# Nanobody Contacts on a Helical Target: Reading One Change at a Time

The target is a DUF6953 family protein from an unclassified Frigoribacterium.

Target sequence: MTTAQDIAHWLLEQIQDNGQRRTYQERIVRIIRNDFGEAWSYRNQNGNWAIDRTILREFGKLKSDHLIWDRSDQSWRIVTDDQLDLIRQREERSKERRAAIKVAGEARIAALTDTERAALQARKGEAAARRAKYRADRAVE

Starting nanobody, numbered sequentially along the chain shown: QVQLVESGGALVQPGGSLRLSCAASGFIQNINSVRWYRQAPGKEREWVAGMGRNSSRKSYEDSVKGRFTISRDDARNTVYLQMNSLKPEDTAVYYCNVTMHAIYWGQGTQVTVSS

The predicted pose of the binder on its target:
Amino acid sequence: MTTAQDIAHWLLEQIQDNGQRRTYQERIVRIIRNDFGEAWSYRNQNGNWAIDRTILREFGKLKSDHLIWDRSDQSWRIVTDDQLDLIRQREERSKERRAAIKVAGEARIAALTDTERAALQARKGEAAARRAKYRADRAVE
Amino acid sequence: QVQLVESGGALVQPGGSLRLSCAASGFIQNINSVRWYRQAPGKEREWVAGMGRNSSRKSYEDSVKGRFTISRDDARNTVYLQMNSLKPEDTAVYYCNVTMHAIYWGQGTQVTVSS
Repeated sequence: MTTAQDIAHWLLEQIQDNGQRRTYQERIVRIIRNDFGEAWSYRNQNGNWAIDRTILREFGKLKSDHLIWDRSDQSWRIVTDDQLDLIRQREERSKERRAAIKVAGEARIAALTDTERAALQARKGEAAARRAKYRADRAVE
Repeated sequence: QVQLVESGGALVQPGGSLRLSCAASGFIQNINSVRWYRQAPGKEREWVAGMGRNSSRKSYEDSVKGRFTISRDDARNTVYLQMNSLKPEDTAVYYCNVTMHAIYWGQGTQVTVSS
């Protein structure tokens, strides 16, 4: 009997077969539906077919650092050691940049007058409402 | 109808070697990916090794890495598991599992590692 673990190992093997070439989730879900059964898929909030969450949970246990998910085109690929080093360096620089922005922002708030602080809080509430709506409109699996 | 038959299971001493075979017969189409699983008495079935069509990329469960090698011979529609440096904890029924137009299972072959 086919299990979520079986399909997760199969998925890893498809990605490894392609290597540095991209493996698109949309193609994988079509194969899963056709070859393993429609029960292994569901409609996500965007109306697209998605891989059953139990398969992805098992697959998550199998992934290595060299197996990269690209959210922009919803694909997997295997990267080289050099590419992985570059990815890690970019992530570390981005983390440092975000931390510096947070510290600078906190210092700017600490320097505000009471009136400036109140005006900023009102604008933060409006921006948070807009971001929440944007995320809700773009909700994905 | 596709049938998978494992063979090569035996009783061996610790440190020994075995080669398991899994022969596919019946209506065979292009074998996509192949896997070995094992199940020890009283335990859940666990994945051991796998490979896709590209034989340069293989994966193994941590406890067997460096000791076991999965391979395939598409001309003979056969999958292999070479097992070296066998340990008592490798004692299990070993199953092959292949993907073609569906997932197929063999009935298993017993491997026993004991002094």

Every structure and every binding effect described here is computed from predicted models; none has been measured.

## 1. Asn32→Ser

Q: Asn32 sits in the nanobody's CDR1, where it hydrogen-bonds to Trp10 and Gln14 on a target helix. The change swaps its amide for serine's short hydroxyl. Can the smaller polar group do the same job?

A: The variant is predicted to bind more weakly, so the baseline stays as it is. The model does not settle on a placement for Ser32, so its new contacts cannot be read. A likely reason is reach: serine is still polar, but shorter than asparagine, and may not span to both target residues.

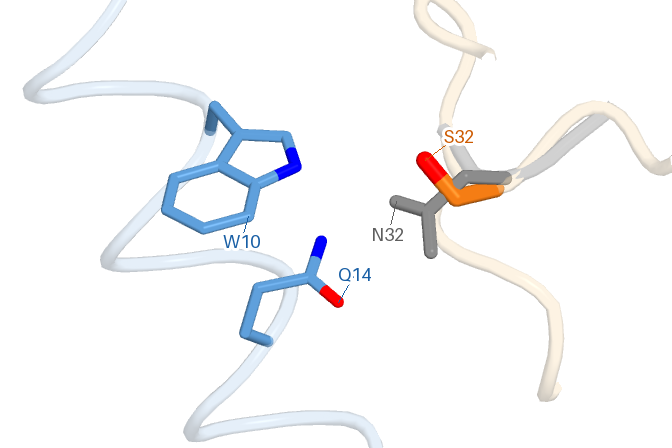
Close-up of Asn32→Ser, with the old side chain in gray, the new one in orange and the target's Trp10 and Gln14 in blue. Throughout, dashed lines are the polar contacts of just the one model drawn; the text counts only contacts that most of the models share.

## 2. Ser33→Tyr

Q: Next door in CDR1, Ser33 hydrogen-bonds to the target's Glu13 and rests against it. Tyrosine also carries a hydroxyl, but on a large aromatic ring. What does the extra size do here?

A: This variant comes out behind in the prediction, and the baseline is kept. No reliable position emerges for Tyr33. Since a hydroxyl is present in both residues, the likelier problem is bulk in a spot that a small side chain fills.

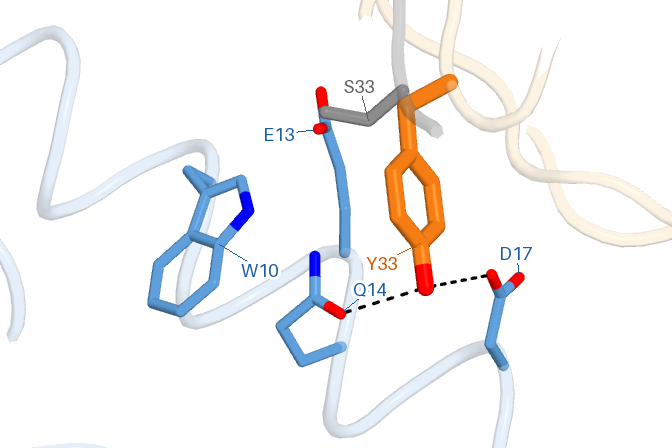
Close-up of Ser33→Tyr, with the target's Trp10, Glu13, Gln14 and Asp17 drawn.

## 3. Ser33→Ala

Q: Suppose the same binder residue stays small but loses its hydroxyl. Ser33 still starts with its hydrogen bond and its contact with the target's Glu13. Is small size enough?

A: Predicted affinity falls, and the baseline does not move. The placement of Ala33 is uncertain, but alanine's side chain cannot hydrogen-bond at all. The loss of that bond to Glu13 probably accounts for the result, which suggests that position 33 needs polarity as well as compactness.

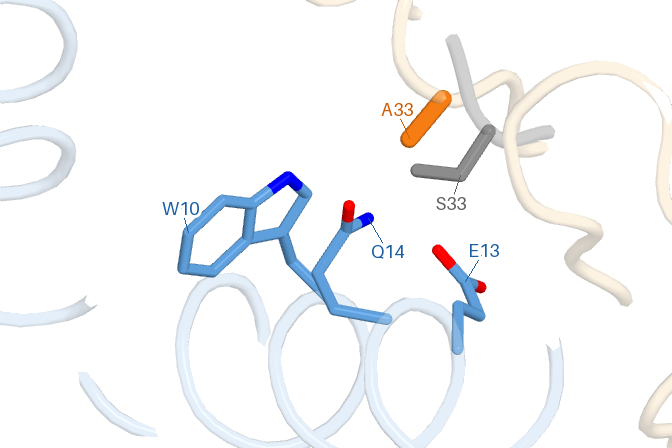
Close-up of Ser33→Ala, with the target's Trp10, Glu13 and Gln14 drawn.

## 4. Arg57→Val

Q: Arg57 lies in CDR2. Its side chain hydrogen-bonds to the backbone of the target's Gln16 and lies along that residue. Valine is shorter, uncharged and unable to make such a bond. What becomes of this edge of the interface?

A: The variant is predicted to bind more tightly and becomes the new baseline. Val57 still rests against Gln16, and the binder's Ser59 now hydrogen-bonds to Gln16, while Asn54 no longer lies against the target's Asp17. One plausible reading is that the smaller side chain leaves room for Ser59 to take part.

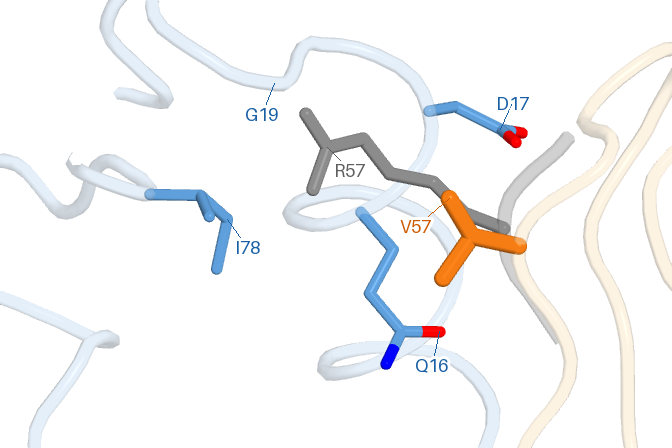
Close-up of Arg57→Val, with the target's Gln16, Asp17, Gly19 and Ile78 drawn.

## 5. Asn32→Asp

Q: Back in CDR1, Asn32 bonds to the target's Trp10 and Gln14. Aspartate has almost the same shape, but it brings a negative charge. Does shape or charge matter more?

A: Predicted binding is far weaker, and the baseline is unchanged. The model gives no dependable pose for Asp32. Because the size hardly differs, charge is the natural suspect: the target's Glu13 and Asp17 are also acidic and lie on this same face, so another negative group is probably unwelcome.

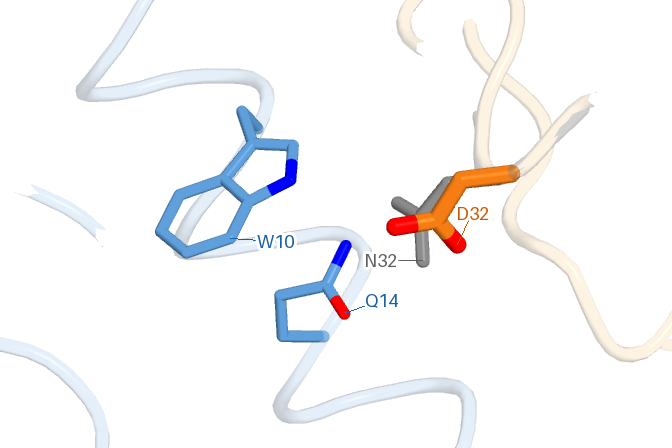
Close-up of Asn32→Asp, with the target's Trp10 and Gln14 drawn.

## 6. Ser55→Tyr

Q: Ser55, in CDR2, has no lasting contact with the target. Could a large aromatic side chain find one from there?

A: Predicted affinity holds about level, and the baseline is retained. Tyr55 makes no steady contact either, which fits the flat result. Elsewhere, the binder's Trp105 stops resting against the target's Asp6, with no clear effect on the prediction. Adding a big side chain does not by itself create an interaction.

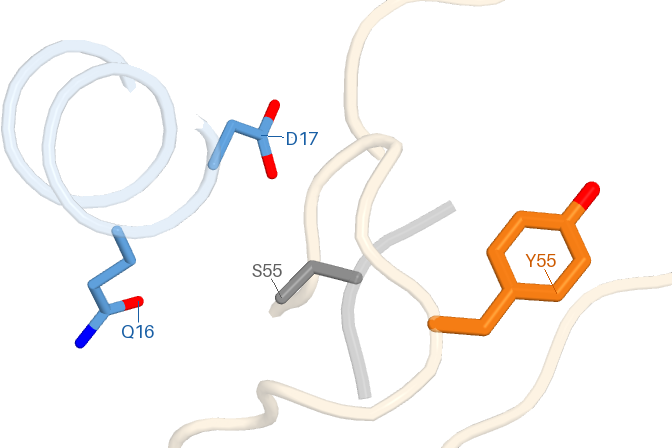
Close-up of Ser55→Tyr, with the target's Gln16 and Asp17 drawn.

## 7. Val34→Phe

Q: Val34 sits in CDR1 between two residues that engage the target, yet it only grazes Glu13 itself. The change puts a larger, aromatic side chain in its place. Is there space for it?

A: The prediction puts this variant behind, leaving the baseline in place. Phe34 has no trustworthy position in the model. With so little contact to lose, the explanation may lie in bulk disturbing the neighboring CDR1 residues, though the contacts do not show this directly.

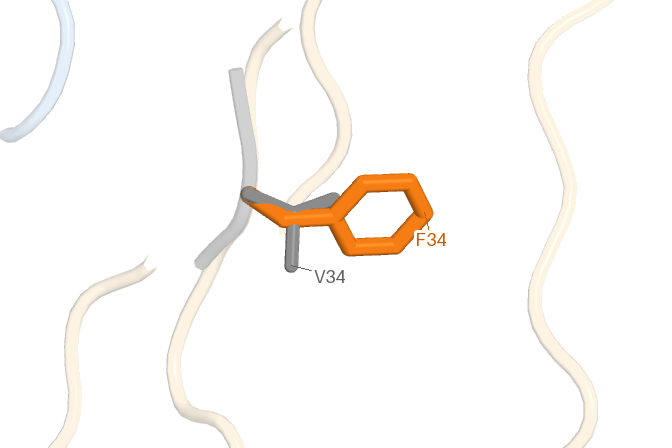
Close-up of Val34→Phe, with no target residue close enough to be drawn.

## 8. Arg35→Ala

Q: Arg35, also in CDR1, forms a salt bridge with the target's Glu13 and lies against it. Alanine removes both the charge and most of the side chain. How much rests on this one residue?

A: A great deal, by this model: the variant is predicted to bind far more weakly, and the baseline stands. Ala35 is not placed with confidence. The simplest inference is that an acidic target residue has lost its positively charged partner.

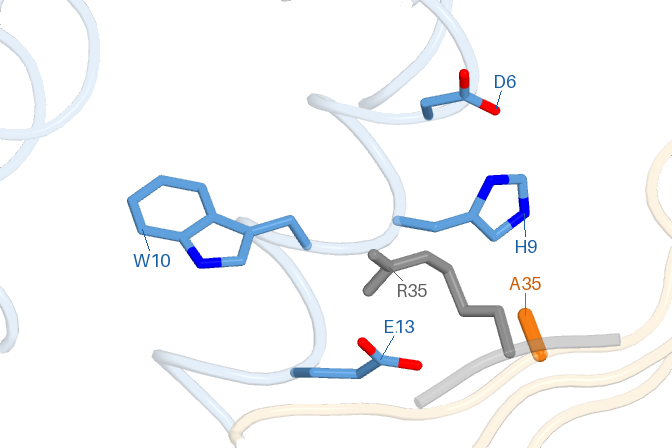
Close-up of Arg35→Ala, with the target's Asp6, His9, Trp10 and Glu13 drawn.

## 9. Gly52→Ser

Q: Gly52, in CDR2, comes only marginally near the target's Glu13 and Asp17. Serine adds a small polar group close to two acidic residues. Is that a helpful addition?

A: Predicted affinity decreases sharply, and the baseline carries on unaltered. Where Ser52 ends up is unclear. Glycine has no side chain and can adopt backbone shapes that other residues rarely can, so even a small addition may upset the loop; the contacts alone do not settle the matter.

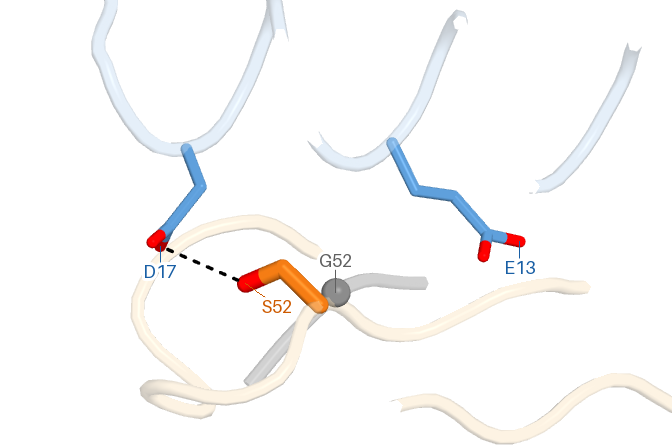
Close-up of Gly52→Ser, with the target's Glu13 and Asp17 drawn.

## 10. Ser33→Asn

Q: Position 33 again, where the binder's serine bonds to and touches the target's Glu13. Asparagine keeps the polarity and is only moderately larger. Is any polar side chain good enough?

A: This variant falls far behind in the prediction, so the baseline remains. Asn33 has no clear pose. Polarity is preserved, so the added size is the likelier fault, in line with the tyrosine variant at this position.

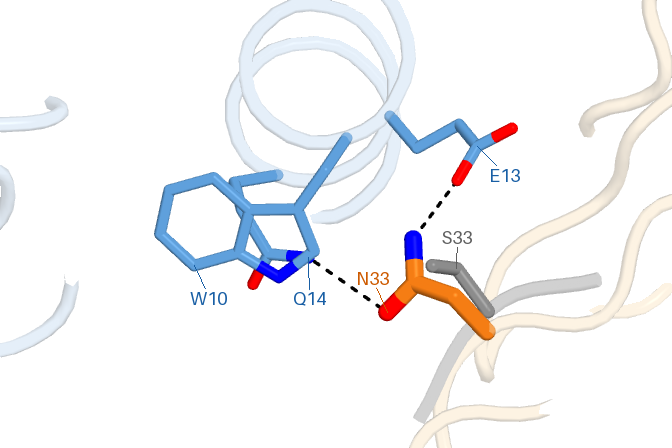
Close-up of Ser33→Asn, with the target's Trp10, Glu13 and Gln14 drawn.

## 11. Ser33→Arg

Q: If Ser33 faces the target's acidic Glu13, touching it and bonding to it, why not offer a positive charge? Arginine supplies one, on a long side chain.

A: Predicted binding is much weaker, and the baseline holds. The model cannot place Arg33 convincingly. Opposite charges attract, but Glu13 already has a partner in the binder's Arg35, and a long side chain at 33 is probably too large for the space.

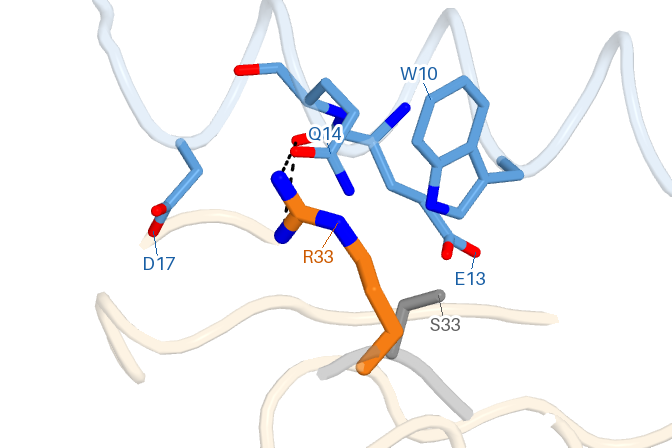
Close-up of Ser33→Arg, with the target's Trp10, Glu13, Gln14 and Asp17 drawn.

## 12. His101→Tyr

Q: His101 belongs to CDR3 and makes only slight contact with the target's Asp35. Tyrosine is larger and aromatic, with a hydroxyl that could form a hydrogen bond. Does it strengthen a weak contact?

A: The variant is predicted to bind far more weakly, and the baseline is not replaced. Tyr101 lacks a settled position. So large a drop from so slight a contact is not explained by the contacts.

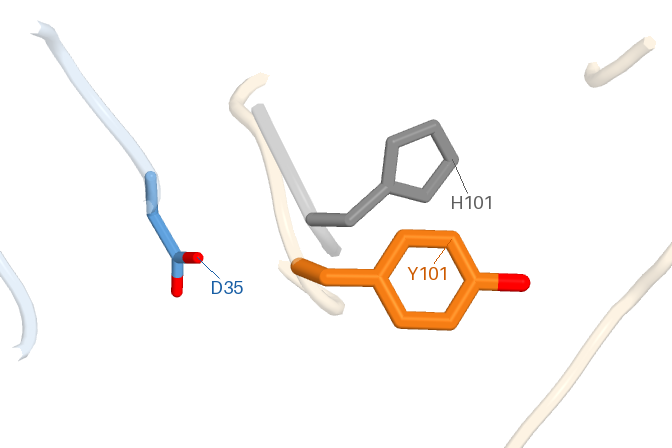
Close-up of His101→Tyr, with the target's Asp35 drawn.

## 13. Thr99→Tyr

Q: Thr99, another CDR3 residue, rests against the target's Trp10 and Phe36, both aromatic. The change introduces a larger aromatic ring with a hydroxyl. What can it reach?

A: The variant comes out ahead in the prediction and is the new baseline. Tyr99 keeps Trp10 and Phe36, adds contact with the target's Asp35 and hydrogen-bonds to it. The binder's Trp105 loses its contact with Asp6. The gain probably reflects a broad aromatic surface meeting aromatic neighbors, with a polar group for the acid.

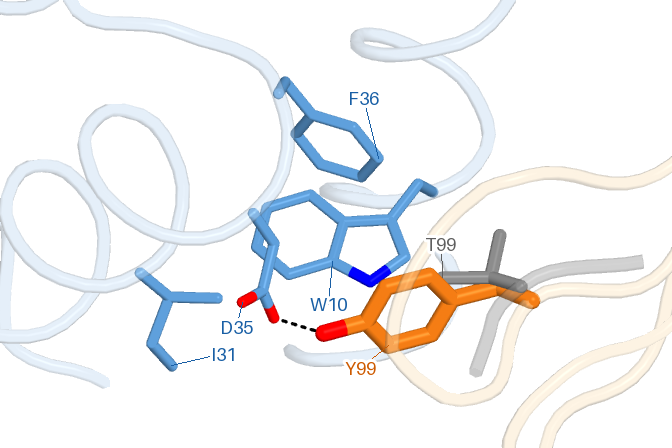
Close-up of Thr99→Tyr, with the target's Trp10, Ile31, Asp35 and Phe36 drawn.

## 14. Arg35→Val

Q: Arg35 still holds its salt bridge to the target's Glu13. Valine has no charge but more bulk than alanine. Can a greasy side chain stand in?

A: Predicted binding is weaker, and the baseline is kept. Val35 makes only faint contact with the target's His9 and Glu13. The binder's Met51 gains a backbone hydrogen bond to Glu13, but Ser33 loses its own bond there. As with alanine, the missing positive charge is the likely cause.

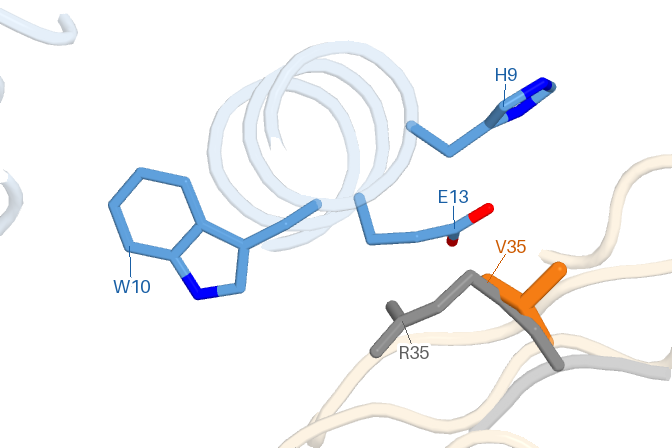
Close-up of Arg35→Val, with the target's His9, Trp10 and Glu13 drawn.

## 15. Ile103→Phe

Q: Ile103, in CDR3, lies against the target's Asp6 and Phe36. Phenylalanine is also hydrophobic, but larger and aromatic. Does this part of the surface have more to offer?

A: Predicted affinity rises, and this variant becomes the baseline. Phe103 touches Thr2, Asp6, Ile7, Trp10 and Phe36 of the target. The wider ring likely covers more of a surface rich in hydrophobic and aromatic groups.

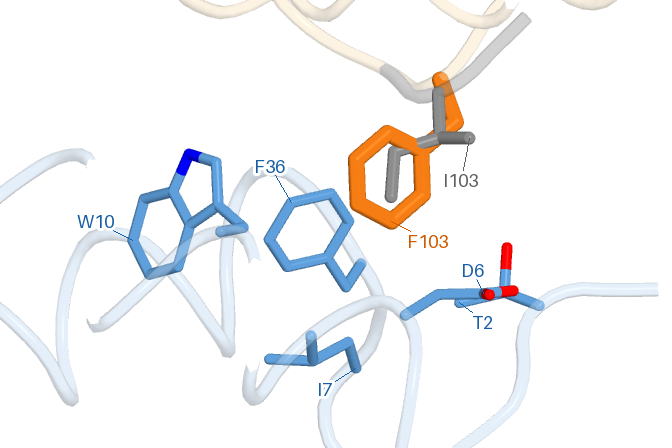
Close-up of Ile103→Phe, with the target's Thr2, Asp6, Ile7, Trp10 and Phe36 drawn.

## The best design

The overall best is this last baseline, which combines Arg57→Val, Thr99→Tyr and Ile103→Phe. It is predicted to bind far more tightly than the starting nanobody.

Final sequence: QVQLVESGGALVQPGGSLRLSCAASGFIQNINSVRWYRQAPGKEREWVAGMGRNSSVKSYEDSVKGRFTISRDDARNTVYLQMNSLKPEDTAVYYCNVYMHAFYWGQGTQVTVSS

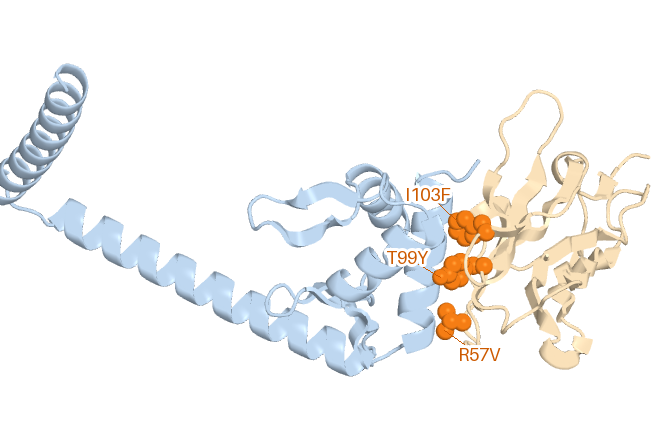
The whole final complex, with the target in pale blue, the binder in pale orange and the side chains that differ from the start as orange spheres.

## What this target wants from a binder

The predictions favor a division of labor. In CDR1, polar and charged residues meet the target's helix: Asn32 bonds to Gln14, while Ser33 and Arg35 share Glu13. Position 32 favors a neutral amide, position 33 a small side chain with a hydroxyl, and position 35 a positive charge.

In CDR3, the predictions favor large aromatic side chains at 99 and 103, set against Trp10 and Phe36, with Tyr99 also bonding to Asp35. In CDR2, a compact hydrophobic residue at 57 does better than arginine beside Gln16.

What to avoid, on the same evidence, is a negative charge at 32, extra bulk at 33 or 34, loss of charge at 35, serine at 52 and tyrosine at 101. The reasons at 34, 52 and 101 remain the least certain. Size pays only where the target offers a surface to meet it.